# Shaping a nanobody against a TIGR02301 family protein

An arginine projects from a helix of the TIGR02301 family protein of Paradevosia shaoguanensis, where it meets aromatic rings and an aspartate from the starting nanobody. Every structure and binding effect described here is computed, and however believable, none has been measured.

Target sequence: MSYPARAVDPLYQPQMERLAEIMGSLYFLEPLCKAGGVDWRAQMEGLISADEPDEDRRQRLAGAFNSGYTSFSRLYQTCTPSASEALTRLLVEAEKTARDVHSRYAE

Starting nanobody: QVQLVESGGGLVQAGGSLRLSCGASGTISSINEMGWYRQASGKQRELVASINNNGITNYADSVKGRFTISRDNAKNTVYLQMNSLKPEDTAVYYCKAFDLRRGSWEDYWGQGTQVTVSS

Folding the sequences together gives this model.
């Protein structure tokens, strides 16, 4: 199996990578803080399925998710007030970033 | 590159207990989360319990208070202590490891172990 040549990134690729990173961070933080409710890994899988990225872009998105997860796993061992605040802020940022991706895709 | 081996399944009376074990071998340095899933006949595979490298656990509502997941990092082994078992817990139990590698996203699954709870 050969890998295709790298195509030009869509304009929304940086926003997609940030969104993936946020989802990874939330995937760590929600169990830590017993927040629950959203399966952020399933959300990320849904995003990838809808976008249908080439292999290079998919790997960068997966890498961003993993980076978001591991960064927070190194910072927090318990749900401190700082971790709880980060969770709330990242939920807001996830919504905003998803809108930015949608706006750039519609163009 | 990661092999998972489950043990400890079997037949038990309702109200009894079992302890499942899952040993991981291979290139395990990239694994960030391990857990147990189960699949009853004719149903979808569902999460039972998970534990990450920080010791943070997650449980399905149906098993909270009855099951306990734990990990022995020295042995690269995860355990599921199942108490107060009910017939509805009857299923094949699968060990899963979630591999977080930069640029990839892979899960590893064991072959499963049968748990049967008789009334």
């Amino acid at each position: 199996m050969s890998y295709p040549a790298r195509a030009v990134d869509p304009l929304y690729q940086p926003q997609m990578e940030r969104l993936a990173e946020i989802m990874g961070s939330l995937y760590f933080l929600e169990p830590l803080c017993k927040a629950g409710g959203v399966d952020w890994r399933a959300q990320m899988e849904g995003l990838i399925s809808a976008d249908e990225p080439d292999e290079d872009r998919r790997q960068r998105l997966a890498g961003a998710f993993n980076s978001g997860y591991t960064s927070f796993s190194r910072l927090y061992q318990t749900c401190t007030p700082s971790a709880s605040e980060a969770l709330t802020r990242l939920l807001v940022e996830a919504e905003k970033t998803a809108r930015d991706v949608h706006s750039r895709y519609a163009e | 590159q990661v092999q998972l081996v489950e043990s400890g399944g079997g037949l038990v009376q309702a109200g009894g207990s079992l302890r499942l074990s899952c040993g991981a071998s291979g290139t395990i340095s990239s694994i960030n989360e391990m857990g147990w899933y189960r699949q009853a006949s004719g149903k979808q595979r569902e999460l039972v319990a998970s534990i990450n490298n920080n010791g943070i656990t997650n449980y399905a509502d149906s098993v909270k208070g009855r099951f306990t997941i734990s990990r022995d990092n020295a042995k690269n082994t995860v355990y599921l202590q199942m108490n107060s078992l009910k017939p509805e817990d009857t299923a094949v139990y699968y060990c899963k490891a979630f591999d977080l590698r930069r640029g990839s996203w892979e899960d590893y699954w064991g072959q499963g172990t049968q748990v049967t709870v008789s009334s």

That arginine is target Arg41. Numbering is sequential along each chain, without an antibody scheme. Each step mutates the template, meaning the best nanobody so far, so mutated residues always belong to the binder.

## p.Leu100Phe/p.Ser104Gly/p.Trp105Phe

In CDR3, Leu100 rests on target Asn66 and Tyr69, Ser104 hydrogen-bonds through its backbone to Asn66, and Trp105 covers target Arg41, Met44, Glu45, Ile48, Ala62 and Phe65. What do two phenylalanines and a glycine do here?

Predicted affinity is about level, and the template stays. Phe100 adds target Tyr27, Phe65 and a backbone bond to Asn66, but Gly104 loses its bond and Phe105 misses Ile48. Gains and losses may cancel.

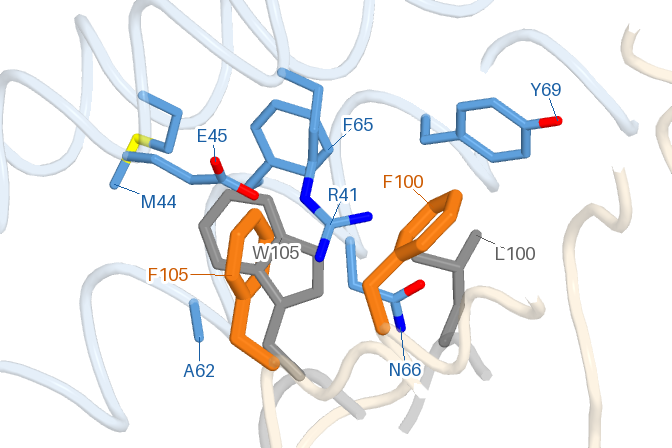
Mutations p.Leu100Phe/p.Trp105Phe, with old side chains gray, new ones orange, and target residues, including Phe65 and Tyr69, blue. In every panel, a dashed line is a polar contact in that particular model; the text counts only contacts that most of the models share.

## p.Asn52Phe/p.Leu100Arg/p.Gly103Ala

Asn52 in CDR2 hydrogen-bonds to target Tyr69, which Leu100 also touches, while Gly103 grazes target Gln59 and Gly63. Is there room to enlarge all three?

The variant scores far below the template and has no reliable pose. Phenylalanine cannot make the Asn52 bond, although any of the mutations could be responsible.

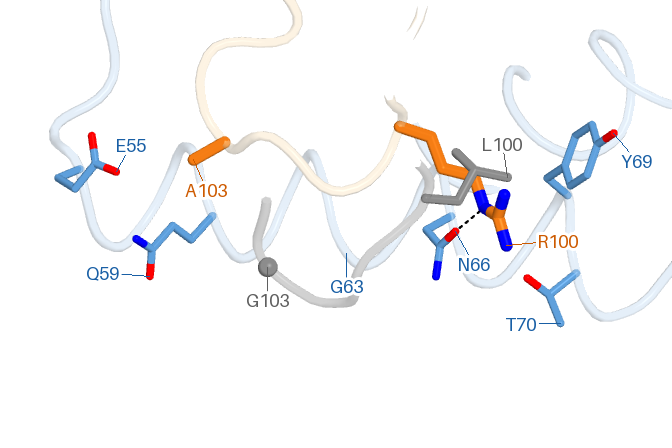
Mutations p.Leu100Arg/p.Gly103Ala beside target Gln59, Gly63, Asn66 and Tyr69.

## p.Ile56Ser

Ile56 in CDR2 nestles against target Phe28, Pro31 and Leu32. Can a small polar residue take its place?

Predicted affinity falls sharply, and the binder's placement becomes uncertain. Serine is probably too short and polar to cover this hydrophobic patch.

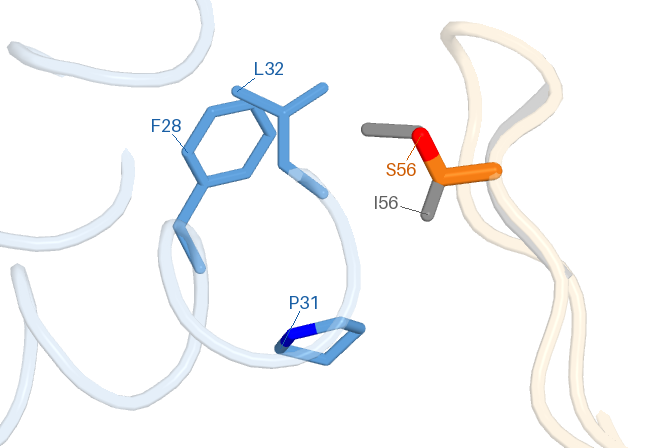
Mutation p.Ile56Ser overlaid on the template's pose, with target Phe28, Pro31 and Leu32.

## p.Asn54Trp

Asn54 in CDR2 touches target Phe28 and hydrogen-bonds to target Gln77 and the Ser73 backbone. How does a large ring compare?

It is predicted to bind more weakly. No dependable pose emerges, but tryptophan seems unlikely to reproduce the bonds of a compact amide.

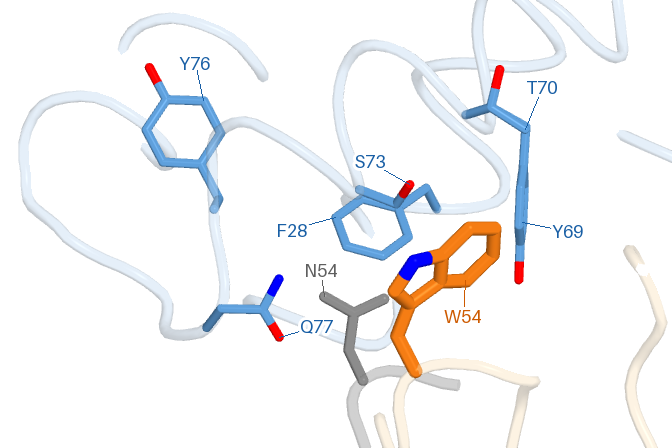
Mutation p.Asn54Trp among target Phe28, Ser73 and Gln77.

## p.Asp107His

Asp107 in CDR3 forms a salt bridge with target Arg41. What follows when histidine replaces it?

The mutation is predicted to destabilize the complex. His107 leans on Arg41 and hydrogen-bonds to target Glu45, and binder Glu33 takes over the bridge. This rearrangement apparently fails to repay the original charge pair.

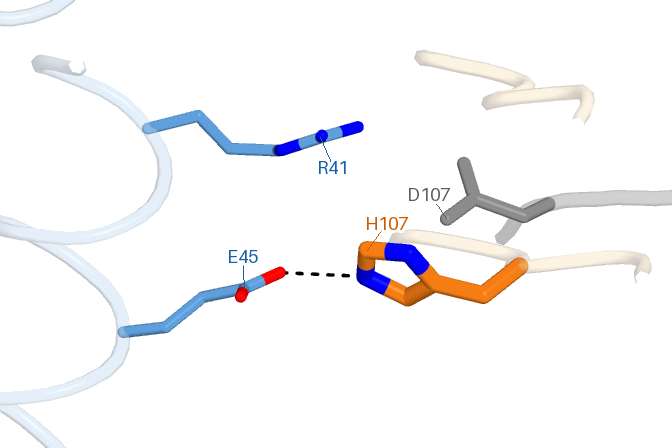
Mutation p.Asp107His with target Arg41 and Glu45.

## p.Asn54Leu/p.Arg101Asn/p.Ser104Met

Asn54 bonds to target Ser73 and Gln77, while the backbones of Arg101 and Ser104 bond to target Asn66. What comes of changing both loops together?

Predicted affinity falls. Leu54 touches target Phe28 and Ser73 without hydrogen bonds, and Asn101 and Met104 merely brush Asn66. Lost bonds in either loop could explain the drop.

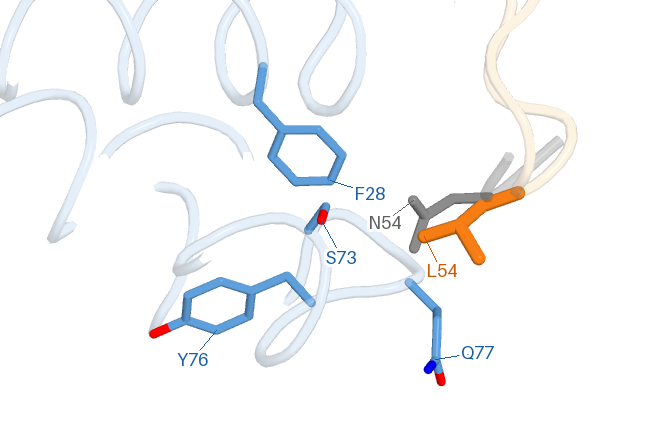
Mutation p.Asn54Leu near target Phe28, Ser73 and Gln77.

## p.Leu100Gln

Leu100 lies against target Asn66 and Tyr69. Does an amide of similar size suit this spot?

The variant is predicted to bind more tightly and becomes the template. Gln100 keeps the Asn66 contact and adds a hydrogen bond to it, though it no longer rests on Tyr69. Giving the target's amide a polar partner likely accounts for the gain.

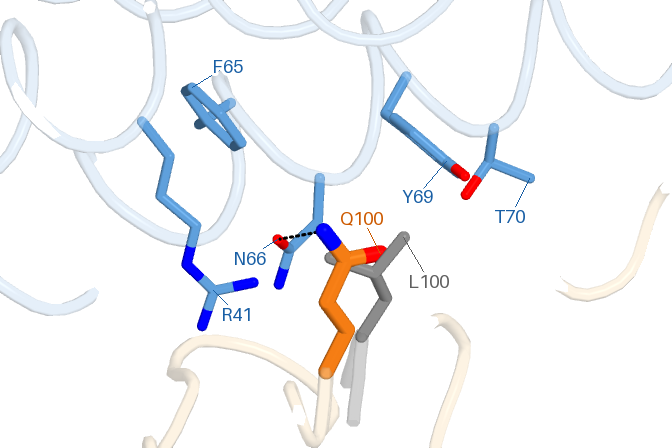
Mutation p.Leu100Gln beside target Asn66 and Tyr69.

## p.Ile56Ser with Gln100 in place

Ile56 still covers target Phe28, Pro31 and Leu32. Does the new template accept serine?

Binding is predicted to be much weaker, with no settled pose. The added CDR3 bond evidently cannot replace hydrophobic contact in CDR2.

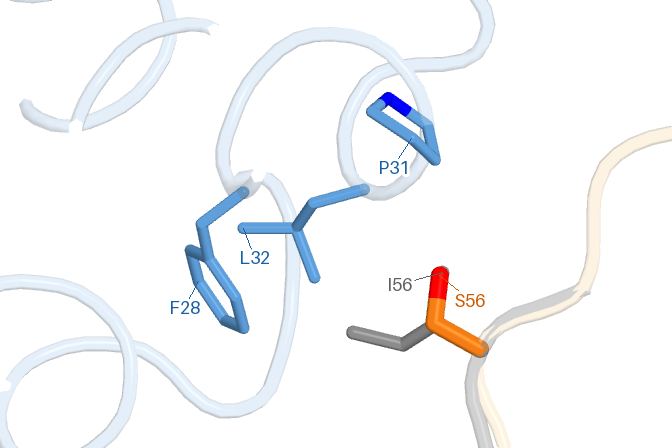
Mutation p.Ile56Ser superimposed on the template's pose, facing target Phe28, Pro31 and Leu32.

## p.Asn32Ile/p.Ile56Ser/p.Gln100Phe

Asn32 in CDR1 skims target Tyr69, Ile56 covers the target's Phe28 patch, and Gln100 bonds to target Asn66. Can hydrophobic bulk move from position 56 to the other two?

This combination scores far below the template and cannot be placed reliably. Ser56 alone could explain that, so the other mutations remain hard to judge.

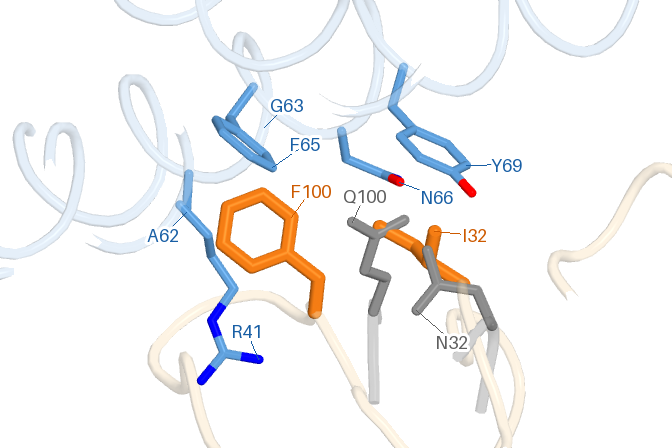
Mutations p.Asn32Ile/p.Gln100Phe with target Phe65, Asn66 and Tyr69.

## p.Asn52Gln

Asn52 hydrogen-bonds to target Tyr69. Does it matter if the same amide extends one carbon farther?

Predicted affinity falls steeply, leaving no trustworthy pose. Since the chemistry is preserved, side-chain length is the likely constraint.

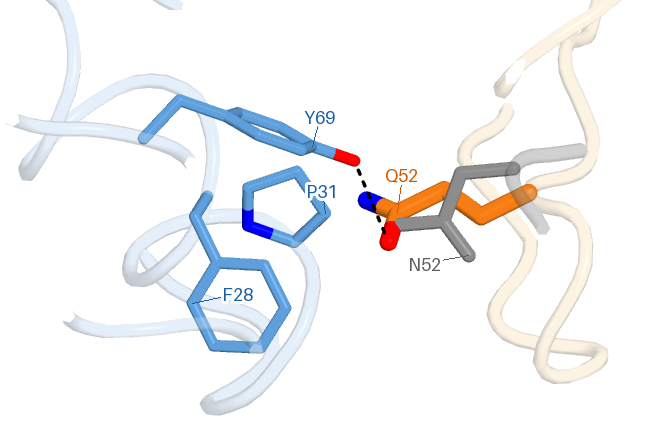
Mutation p.Asn52Gln near target Phe28, Pro31 and Tyr69.

## p.Asp99Glu/p.Ser104Arg/p.Trp105Phe

Asp99 hardly reaches target Arg41, the Ser104 backbone bonds to target Asn66, and Trp105 spans target Arg41, Met44, Glu45, Ile48 and Ala62. How does this reworked CDR3 fare?

It scores above the template, and all three mutations carry forward. Glu99 has no lasting contact, Arg104 retains the backbone bond, and Phe105 trades Glu45 for target Phe65, which binder Phe98 now also touches. Closer aromatic packing may help, but this step cannot assign credit.

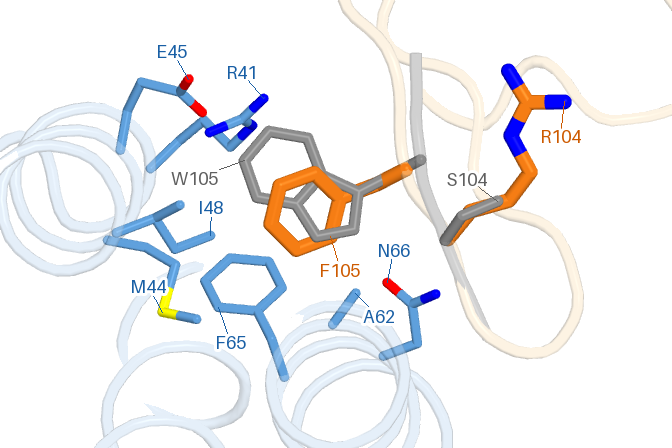
Mutations p.Ser104Arg/p.Trp105Phe against target Met44, Ile48, Phe65 and Asn66.

## p.Arg104Ser

Arg104 bonds to target Asn66 through its backbone. Does restoring serine make any difference?

The reversion is predicted to bind more weakly. The bond survives, but binder Gln100 loses a contact it has regained with target Tyr69, and Phe105 leaves target Ile48. The side chain at 104 may therefore influence how the loop sits.

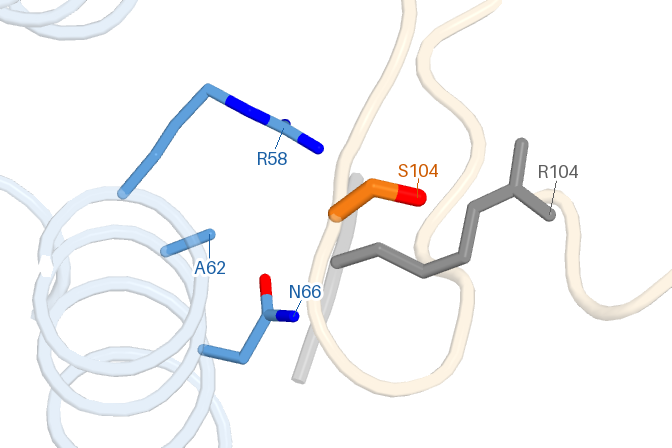
Mutation p.Arg104Ser with target Arg58, Ala62 and Asn66.

## p.Ile56Ser with Glu99, Arg104 and Phe105 in place

Ile56 remains against target Phe28, Pro31 and Leu32, and binder Asn58 now touches Pro31 too. Is serine enough in this setting?

It is predicted to destabilize the complex greatly, and the pose is again unresolved. The need for nonpolar bulk here appears to persist across templates.

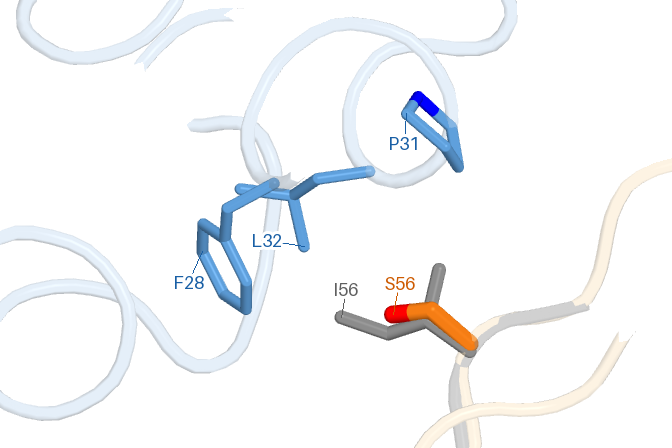
Mutation p.Ile56Ser mapped onto the template's pose, beside target Phe28, Pro31 and Leu32.

## p.Asn54Thr/p.Thr57Tyr/p.Gly103Ser

Asn54 bonds to target Ser73 and Gln77, the Thr57 backbone bonds to target Lys34, and Gly103 skirts target Gln59, Ala62 and Gly63. What do three hydroxyl-bearing replacements bring?

The variant scores below the template. Tyr57 keeps the backbone bond and Ser103 makes only glancing contact, while Thr54 has no steady partner. Losing the Asn54 bonds is a plausible cause, though not an isolated one.

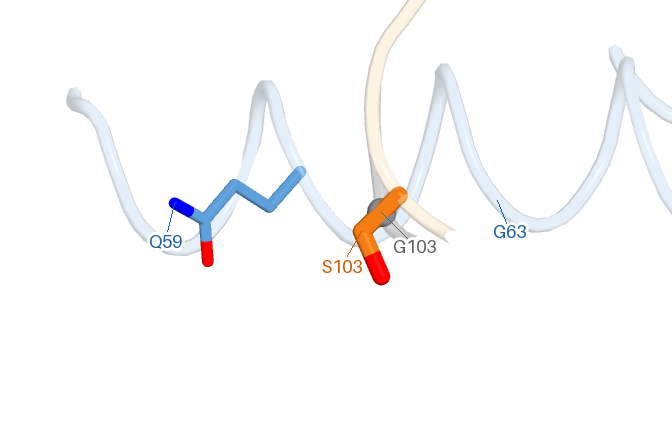
Mutation p.Gly103Ser next to target Gln59 and Gly63.

## p.Phe105Asp

Phe105 sits among target Arg41, Met44, Ile48, Ala62 and Phe65. Could a carboxylate make use of that arginine?

Predicted affinity falls a long way, and no clear pose remains. Aspartate probably sacrifices the ring's packing while bringing charge into largely nonpolar surroundings.

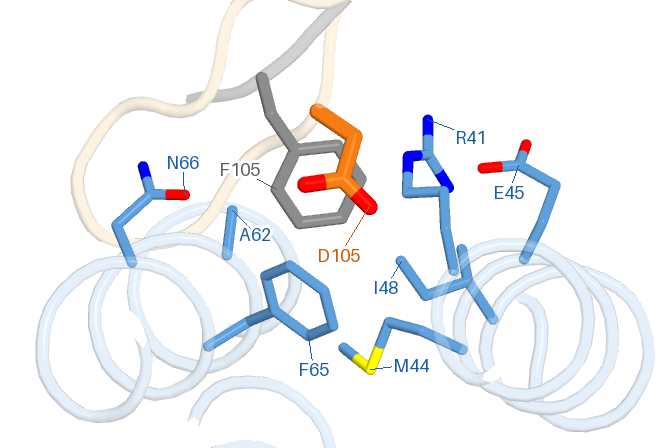
Mutation p.Phe105Asp overlaid on the template's pose, with target Arg41, Met44, Ile48 and Phe65.

## p.Phe105Trp

Phe105 occupies the surface around target Met44, Ile48 and Phe65. How does the original, larger ring compare now?

Tryptophan scores below phenylalanine. It keeps the same neighbours and adds a hydrogen bond to target Glu45, but binder Phe98 loses Phe65 and binder Lys96 lies near the like-charged target Arg41. The bigger ring may disturb the surrounding fit.

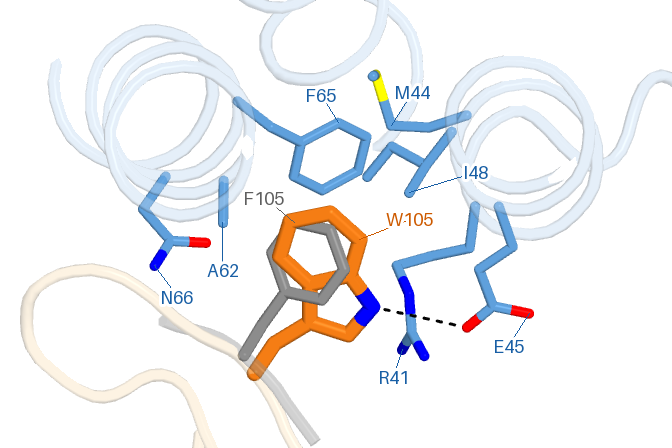
Mutation p.Phe105Trp among target Arg41, Glu45, Ile48 and Phe65.

## p.Ile56Arg

Ile56 presses on target Phe28, Pro31 and Leu32. Can arginine's long carbon chain do the same job?

The variant is predicted to bind far more weakly and lacks a convincing pose. Taken with serine, this suggests that the patch needs hydrophobic character, which size alone cannot supply.

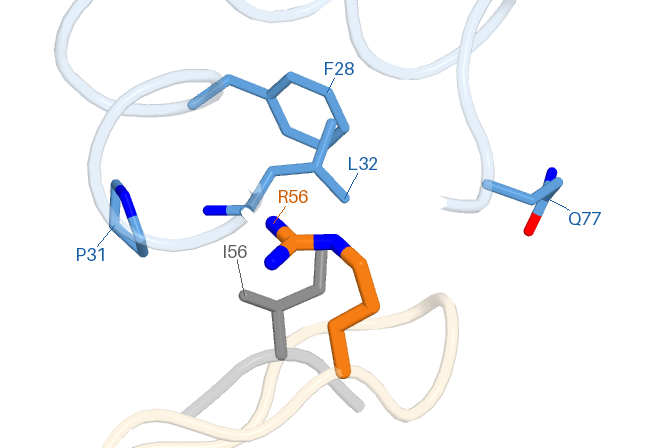
Mutation p.Ile56Arg with target Phe28, Pro31, Leu32 and Gln77.

## p.Glu33Lys/p.Ile56Gln/p.Phe105Met

Glu33 in CDR1 hydrogen-bonds to target Tyr27, while Ile56 and Phe105 cover the patches around target Phe28 and Phe65. What happens when all three loops change?

The result scores far below the template, with its placement in doubt. Another polar residue at 56 is a likely culprit, but the charge reversal and lost ring may contribute.

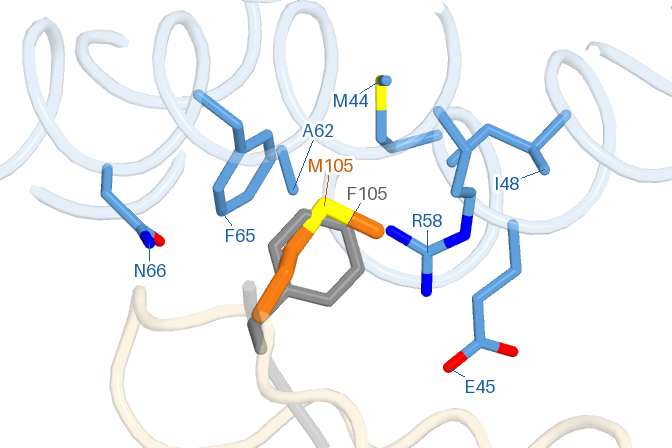
Mutation p.Phe105Met near target Met44, Ile48 and Phe65.

## p.Arg104His

Arg104 holds target Asn66 by a backbone hydrogen bond. What does a compact, mostly neutral ring do here?

Predicted affinity rises, and His104 joins the template. It makes the same backbone bond, so the contacts leave the gain unexplained.

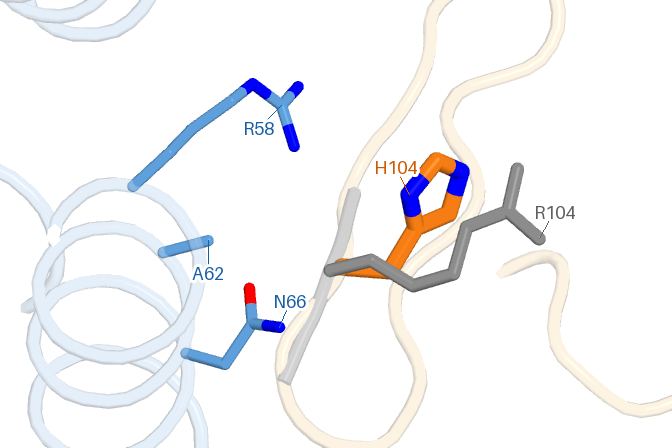
Mutation p.Arg104His beside target Arg58, Ala62 and Asn66.

## The resulting design: p.Asp99Glu/p.Leu100Gln/p.Ser104His/p.Trp105Phe

This last template is the best overall. It scores far above the starting nanobody, and its interface is predicted with confidence.

Final sequence: QVQLVESGGGLVQAGGSLRLSCGASGTISSINEMGWYRQASGKQRELVASINNNGITNYADSVKGRFTISRDNAKNTVYLQMNSLKPEDTAVYYCKAFEQRRGHFEDYWGQGTQVTVSS

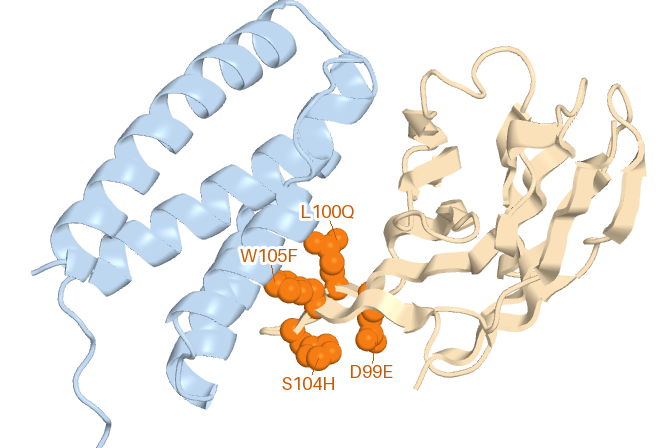
The whole final complex, with the target pale blue, the binder pale orange, and side chains that differ from the start as orange spheres.

## What this target wants from a binder

The predictions favor two hydrophobic anchors: Ile56 on target Phe28, Pro31 and Leu32, and Phe105 among target Met44, Ile48, Ala62 and Phe65. At 105, phenylalanine is preferred even though tryptophan offers an extra hydrogen bond.

Around these anchors, they favor polar groups of the appropriate length: Asn52 for target Tyr69, Asn54 for target Ser73 and Gln77, Gln100 for target Asn66, and Asp107 for target Arg41. The binder's backbone at 101 and 104 also holds Asn66. Histidine is the best residue tried at 104, for unclear reasons, and Glu99 has no demonstrated benefit of its own.

The predictions argue against polar or charged residues at 56, aspartate at 105, longer side chains at 52, and giving up the amide at 54 or the negative charge at 107.